The binder covered a patch of strands and adjoining loops on an FHA domain-containing protein from a Gammaproteobacteria bacterium. The strands offered aliphatic and aromatic side chains alongside a lysine, while the loops carried acidic residues and a tryptophan.

Target sequence: MPKLVLVFEDVAVKEYALARQELLIGRLPEAAISLDDATVSSRHAILESEVARDHSQTFYIRDLSSRNGTYMDGRRILRKPLHHGDEFRIGWSTFRFLASDGRVLQV

Starting minibinder, 71 residues: MDREFAERILRVIDEAMRDKGFSYRVRRRLIRAARRRGFNRRFFIRLLRFLIQQGSSAELRAILRELEREQ

Co-folded model of the target and the binder:
Amino acid sequence: MPKLVLVFEDVAVKEYALARQELLIGRLPEAAISLDDATVSSRHAILESEVARDHSQTFYIRDLSSRNGTYMDGRRILRKPLHHGDEFRIGWSTFRFLASDGRVLQV
Amino acid sequence: MDREFAERILRVIDEAMRDKGFSYRVRRRLIRAARRRGFNRRFFIRLLRFLIQQGSSAELRAILRELEREQ
């Protein structure tokens, strides 16, 4: 099962199973990933997936017009696909996407 | 940083992580990371700020304030 992990200094400190089609990230307590971080918008970004005709699944991180942005590789992004090992930053929090299976070995 | 003081801070951090629902495996990894860095003061400051963002406590804030005050 694919996961999103909260990372601190290359340590995975919390895991979020991606069993749902969409996960809201933001400061709102009801967000799937709720961040107690004043630099994060209430509804900051969303992790969403698309299923192709061959039933393959691609996950995307999409910024929801946040005040301070969502970043990958130091660049502000609007919407980007996530591959195994990709990281993105929201506020002071860094997340890493982990694919569910043997694709983790293609490093 | 004094080793005895650093070990005391680590115990408080470990308890706070447990209270916040961090698994034993995660707590062990973070404690090992702190030890690998030779009890670096800046690492503890960053870790405390990170943990406060996951849910603050008066004890974590007091330790953070103490570390930020001392050079």

Every structure and outcome described here was predicted by computation, and none was measured.

## Design 1

The swaps L30→I + L47→R scored below the starting design, which remained the incumbent. They moved a side-chain branch closer to the backbone in helix 2 and put a charge in place of a leucine in helix 3. Neither binder could be placed reliably on the target, so no contact explained the loss.

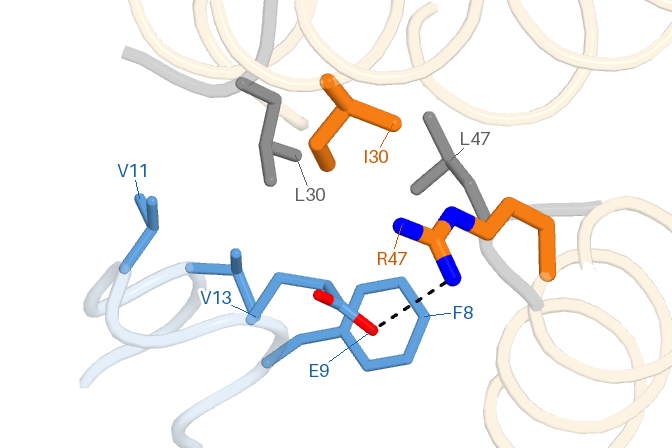
L30→I + L47→R near target F8, E9, V11 and V13, with old side chains gray, new ones orange and target residues blue. The close-ups each come from a single predicted structure, whose polar contacts are dashed; the text counts only contacts that most of the models share.

## Design 2

With L30→V + R46→V, the binder was inferior by the score. Helix 2 lost some hydrophobic bulk and helix 3 lost a positive charge. The binding mode stayed unresolved, and the cost could not be assigned to either swap.

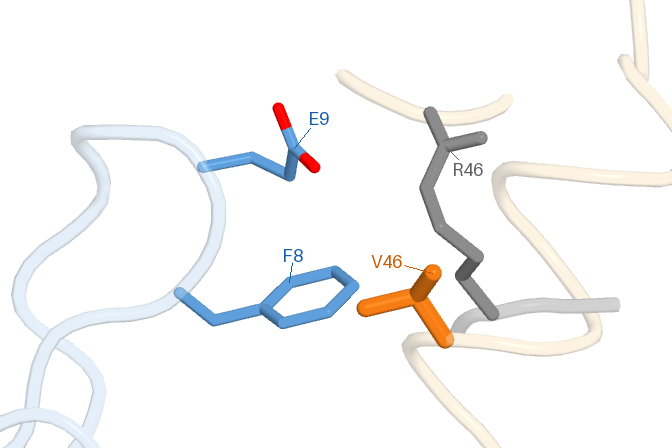
R46→V beside target F8 and E9.

## Design 3

L30→F + F43→M + L47→M also scored below the incumbent. An aromatic ring entered helix 2 and two flexible methionines entered helix 3. This reshuffling of nonpolar side chains produced no dependable pose to interpret.

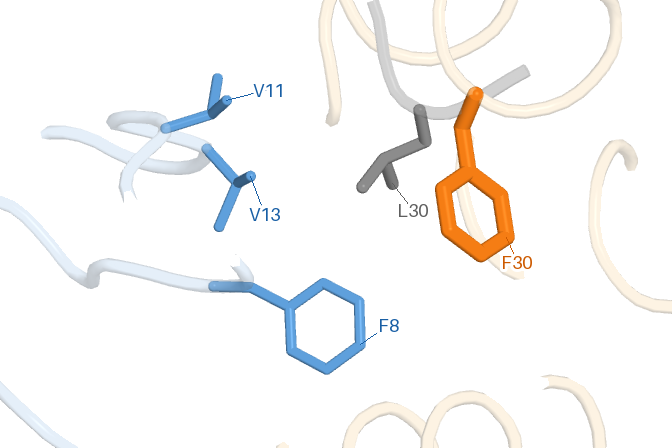
L30→F with target F8, V11 and V13.

## Design 4

F22→L + L30→A left the score about level, and the starting design stayed. Both swaps shrank hydrophobic side chains, one in a loop and one in helix 2, without settling where the binder sat.

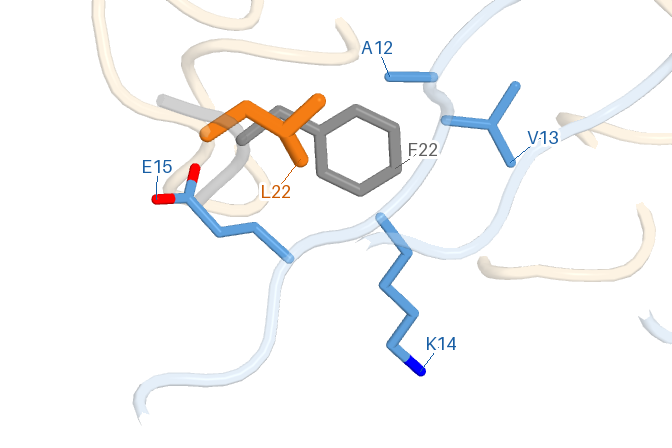
F22→L near target A12, V13, K14 and E15, with the old binder laid onto the new pose.

## Design 5

With A33→L + Q53→A, the modelled interface improved greatly, and this design became the incumbent. A well-defined pose appeared. On helix 2, binder L33 lay against target F8 and E9, while on helix 3, binder A53 formed a backbone-to-backbone hydrogen bond with target D36.

Leucine plausibly supplied a reach that alanine lacked, and trimming the glutamine may have let the two backbones approach. Since the swaps arrived together, neither could be credited alone.

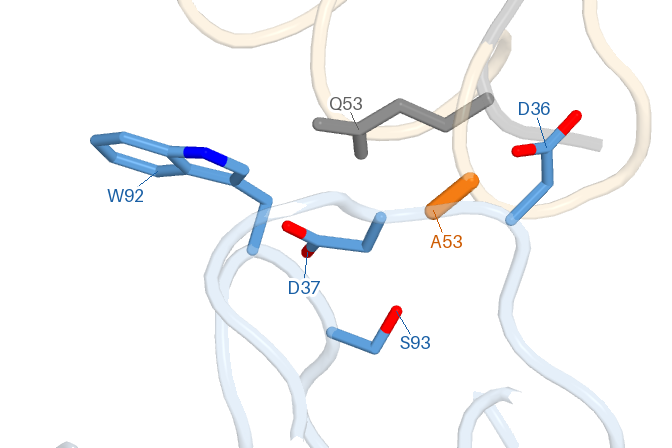
Q53→A with target D36, D37, W92 and S93.

## Design 6

R32→D + F39→Y + F50→V was superior by the score, and all three swaps were carried forward. Binder positions 32, in helix 2, and 39, in a loop, had no persistent target contact before or after. On helix 3, V50 kept the phenylalanine's contacts with target L6 and F8 but gave up target V13.

Elsewhere, binder L30 gained target V13, binder F43 met target E9, and binder Q54 formed a hydrogen bond to target Y16, although a backbone hydrogen bond between binder S56 and target D36 was lost. The smaller valine may have let the helices settle more closely, but its effect was not isolated.

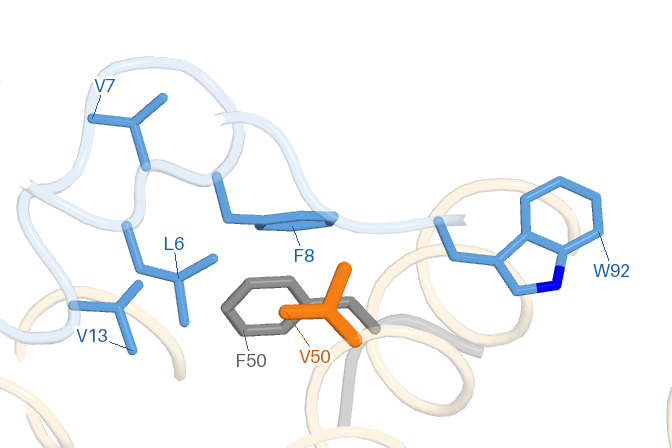
F50→V among target L6, V7, F8, V13 and W92.

## Design 7

F22→Y + R29→N + R46→Q scored about level with the incumbent and was not kept. Binder Y22 and N29 preserved the contacts with target V13 and V11, respectively. On helix 3, Q46 still rested on target F8 but lacked arginine's salt bridge to target E9.

Binder F43 also left target E9, and binder S56 lost a hydrogen bond to target D36. New packing of binder L33 on target V11 and a salt bridge from binder R36 to target D10 may have compensated.

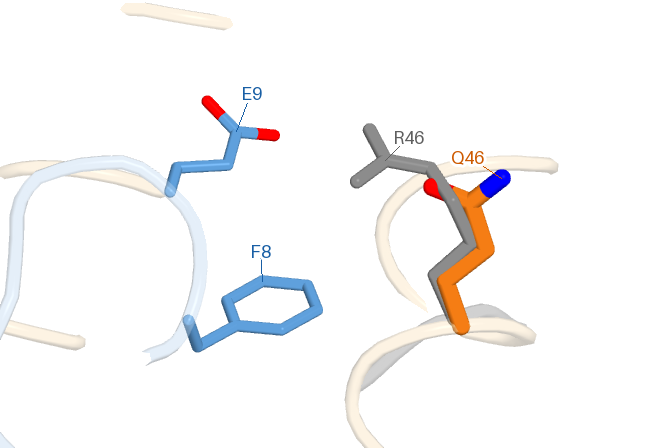
R46→Q beside target F8 and E9.

## Design 8

L33→V + R37→A, both in helix 2, made little difference, and the incumbent stood. Valine touched target E9 as leucine had, whereas alanine gave up the salt bridge to that residue. The bridge appeared dispensable, perhaps because binder R46 also paired with the same glutamate.

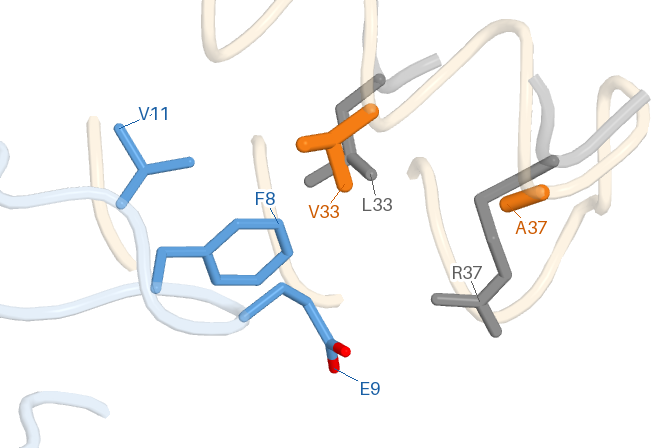
L33→V + R37→A near target F8, E9 and V11.

## Design 9

Under R29→F + R37→H + S56→V, the modelled interface deteriorated. Binder F29 still met target V11, but binder H37 only grazed target E9, and the loop valine could not replace serine's hydrogen bond to target D36. Binder F22 and L30 also lost their contacts with target V13 and V11, respectively. Because the two polar links had each been lost before at little cost, disturbed hydrophobic packing was a plausible cause.

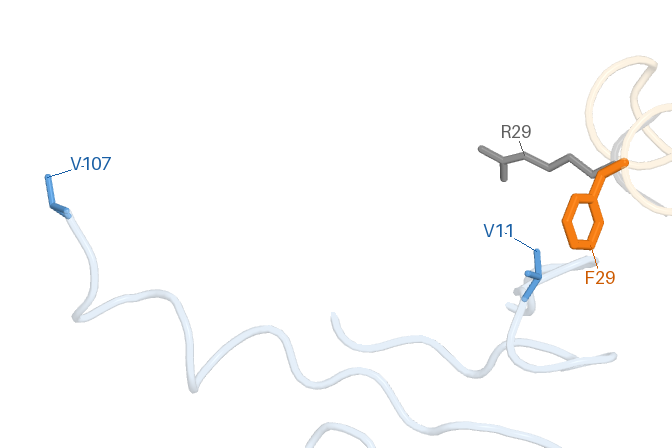
R29→F with target V11 and V107.

## Design 10

R29→F + I52→R + S56→Y scored far below the incumbent. Binder position 52, in helix 3, merely brushed target D36 either way, while binder Y56 lost serine's hydrogen bond to it. Binder F22 gained a contact with target K14.

Once again, binder F29 lay on target V11 while its neighbor L30 lost that contact, suggesting that the rigid ring displaced the leucine's packing. The larger penalty could also have reflected the bulky newcomers at 52 and 56.

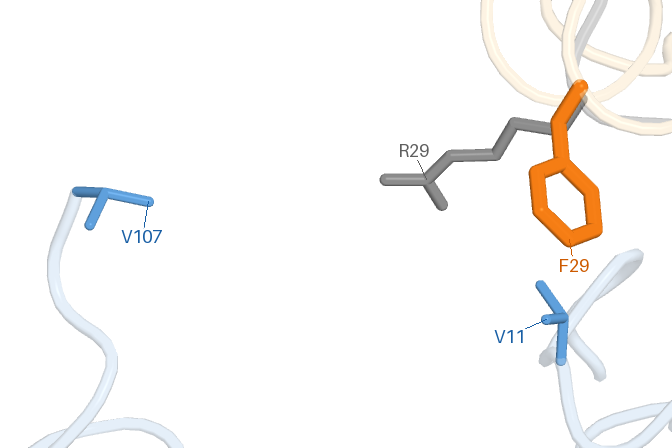
R29→F shown against target V11 and V107.

## Design 11

The binder bearing L30→M + R46→H + Q54→Y was far inferior by the score. Its M30 kept target F8 and V11 but lost V13. Its H46 stayed on target F8, exchanging the salt bridge with target E9 for a hydrogen bond to the backbone of target W92. On helix 3, Y54 touched target L6 and L35 but forfeited glutamine's hydrogen bonds to target K14 and Y16.

Binder V50 gained target W92, and binder S56 lost its bond to target D36. The added packing apparently could not repay these combined losses.

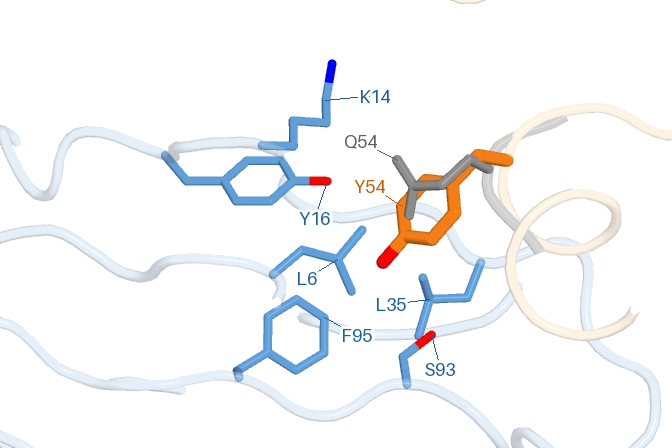
Q54→Y among target L6, K14, Y16, L35, S93 and F95.

## Design 12

Y24→E + R29→Q left the score essentially unchanged, and neither helix 2 swap was retained. Binder position 24 had no lasting target contact in either form. Glutamine at 29 lay against target V11 as arginine and asparagine had, suggesting that this contact needed no positive charge.

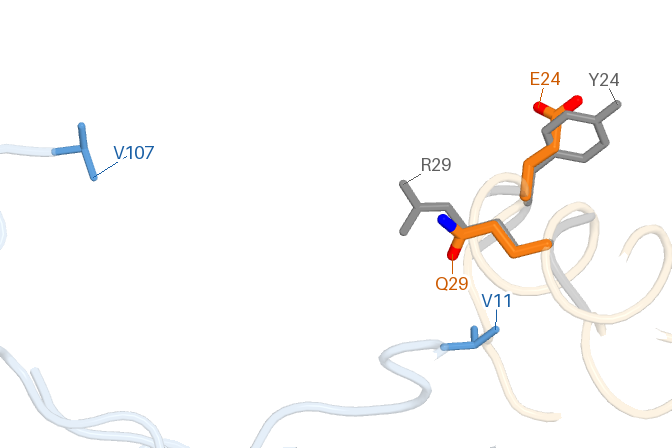
Y24→E + R29→Q with target V11 and V107.

## Design 13

R49→Y + R61→H roughly tied with the incumbent, which stayed. On helix 3, tyrosine took over arginine's packing against target W92, and binder R46 and V50 also reached that tryptophan. On helix 4, H61 lost the salt bridge to target D36, and the hydrogen bond from binder S56 went too. Either gains balanced losses or these contacts mattered little.

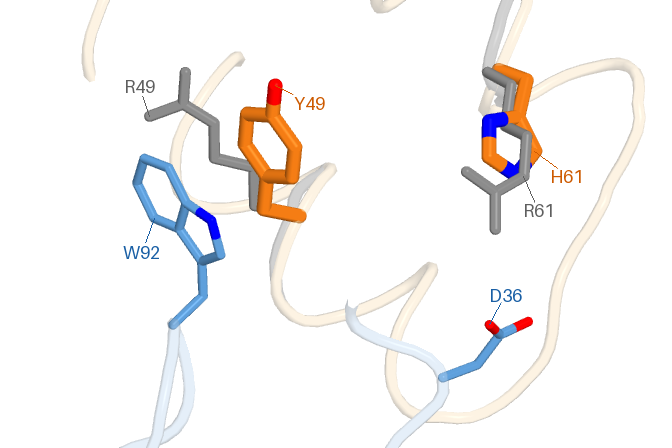
R49→Y + R61→H near target D36 and W92.

## Design 14

R49→L + Q54→E scored below the incumbent. Binder L49 still lay on target W92. Binder E54 retained the contact with target L6 and the hydrogen bond to target Y16, and now formed a salt bridge with target K14. These contacts did not explain the decline. One possibility was that stripping water from a charged glutamate cost more than the ion pair returned.

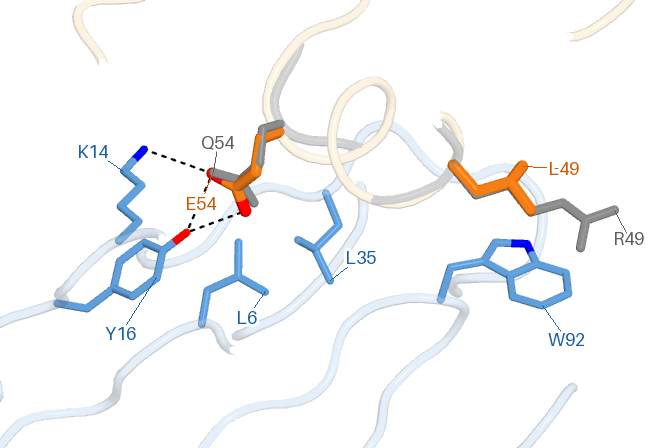
R49→L + Q54→E with target L6, K14, Y16, L35 and W92.

## Design 15

With R49→Y + S56→P, the score held steady and the incumbent remained. Binder Y49 again rested on target W92, joined by binder R46 and V50. Proline, having no hydroxyl, only skimmed target D36, further evidence that serine's hydrogen bond was not essential.

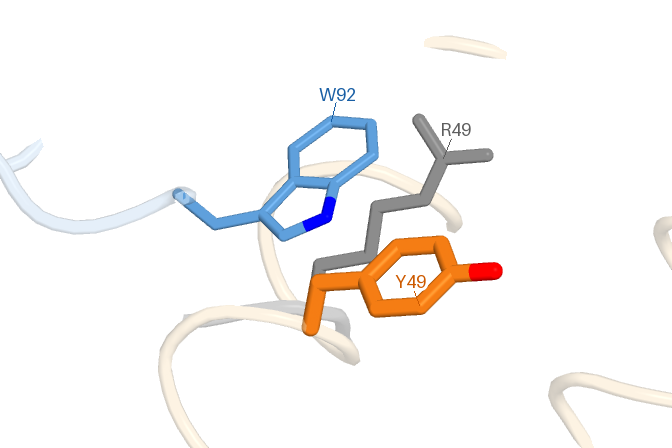
R49→Y beside target W92.

## Design 16

After R37→A + L47→N + S56→P, the modelled interface deteriorated sharply, and no reliable pose remained. In the incumbent, these binder positions had engaged target E9, F8 and D36, respectively. The alanine and proline swaps had each been tolerated in other designs, so suspicion fell on replacing a leucine against target F8 with polar asparagine. A cumulative effect remained possible.

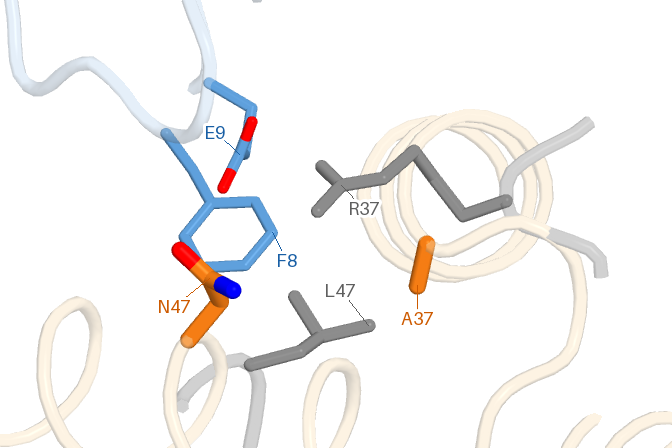
R37→A + L47→N near target F8 and E9, with the variant laid onto the earlier design's pose.

## Design 17

R49→Y + V50→Y proved far inferior by the score. Binder Y49 kept the contact with target W92. Binder Y50 reached target V7 and V13 as well as L6 and F8, but binder Q54 lost its hydrogen bond to target K14.

As tyrosine at 49 had twice been tolerated, position 50 was the likelier cause. A large ring there may have wedged the surfaces apart despite touching more residues, consistent with the earlier gain when valine replaced phenylalanine.

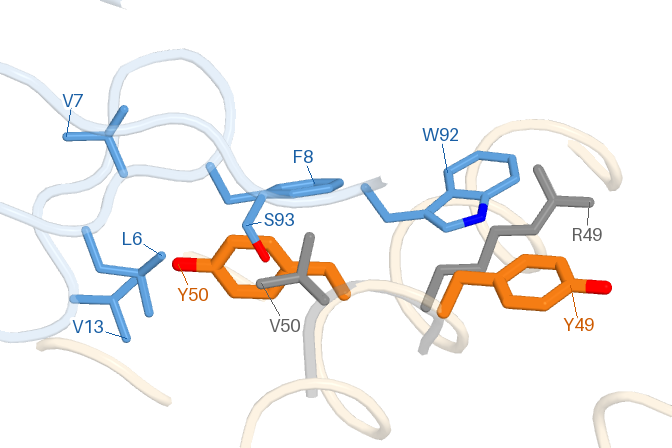
R49→Y + V50→Y among target L6, V7, F8, V13, W92 and S93.

## Design 18

I52→L + A62→R scored on a par with the incumbent and was not adopted. Leucine, like isoleucine, scarcely reached target D36, and binder position 62 in helix 4 had no stable target contact either way. Binder S56 and R61 both lost their polar links to target D36 without evident cost.

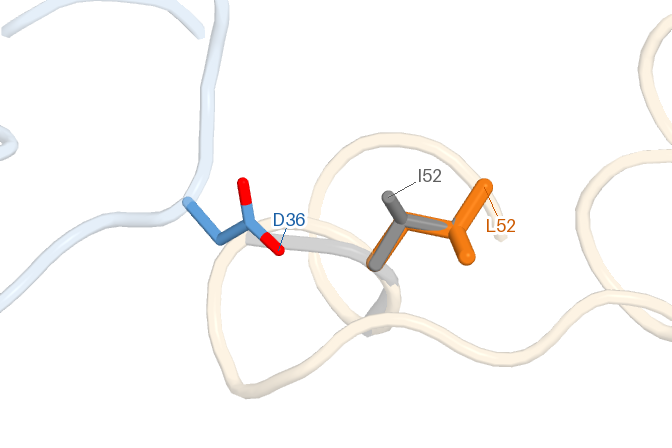
I52→L beside target D36.

## What the predictions favored

Design 6 was the best overall and scored far above the start, carrying R32→D + A33→L + F39→Y + F50→V + Q53→A.

Final sequence: MDREFAERILRVIDEAMRDKGFSYRVRRRLIDLARRRGYNRRFFIRLLRVLIAQGSSAELRAILRELEREQ

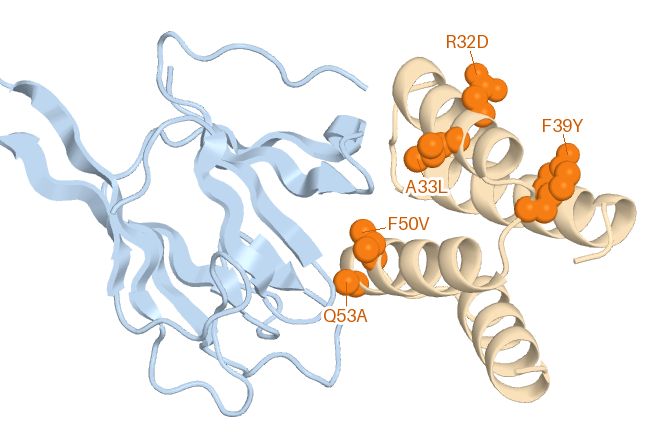
The final complex, with the target pale blue, the binder pale orange and side chains that differ from the start as orange spheres.

The predictions favored a closely fitted nonpolar cover for target L6, F8, V11 and V13, supplied by binder F22, V26, L30, F43, L47 and a compact V50. A confident pose came with an aliphatic side chain at binder 33 together with a small residue at 53, whose backbone bonded to that of target D36. Neutral glutamine at binder 54, bonded to target K14 and Y16, was present in the best design, and both designs that replaced it scored lower.

The surrounding contacts were more forgiving. Binder 29 accepted arginine, asparagine or glutamine against target V11, and binder 49 accepted arginine or tyrosine against target W92. Either salt bridge to target E9, from binder R37 or R46, could be spared, as could the links from binder S56 and R61 to target D36. The choices to avoid, all inferred from combined swaps, were a bulky ring at binder 29 or 50, a polar residue at 47, and tyrosine or glutamate at 54.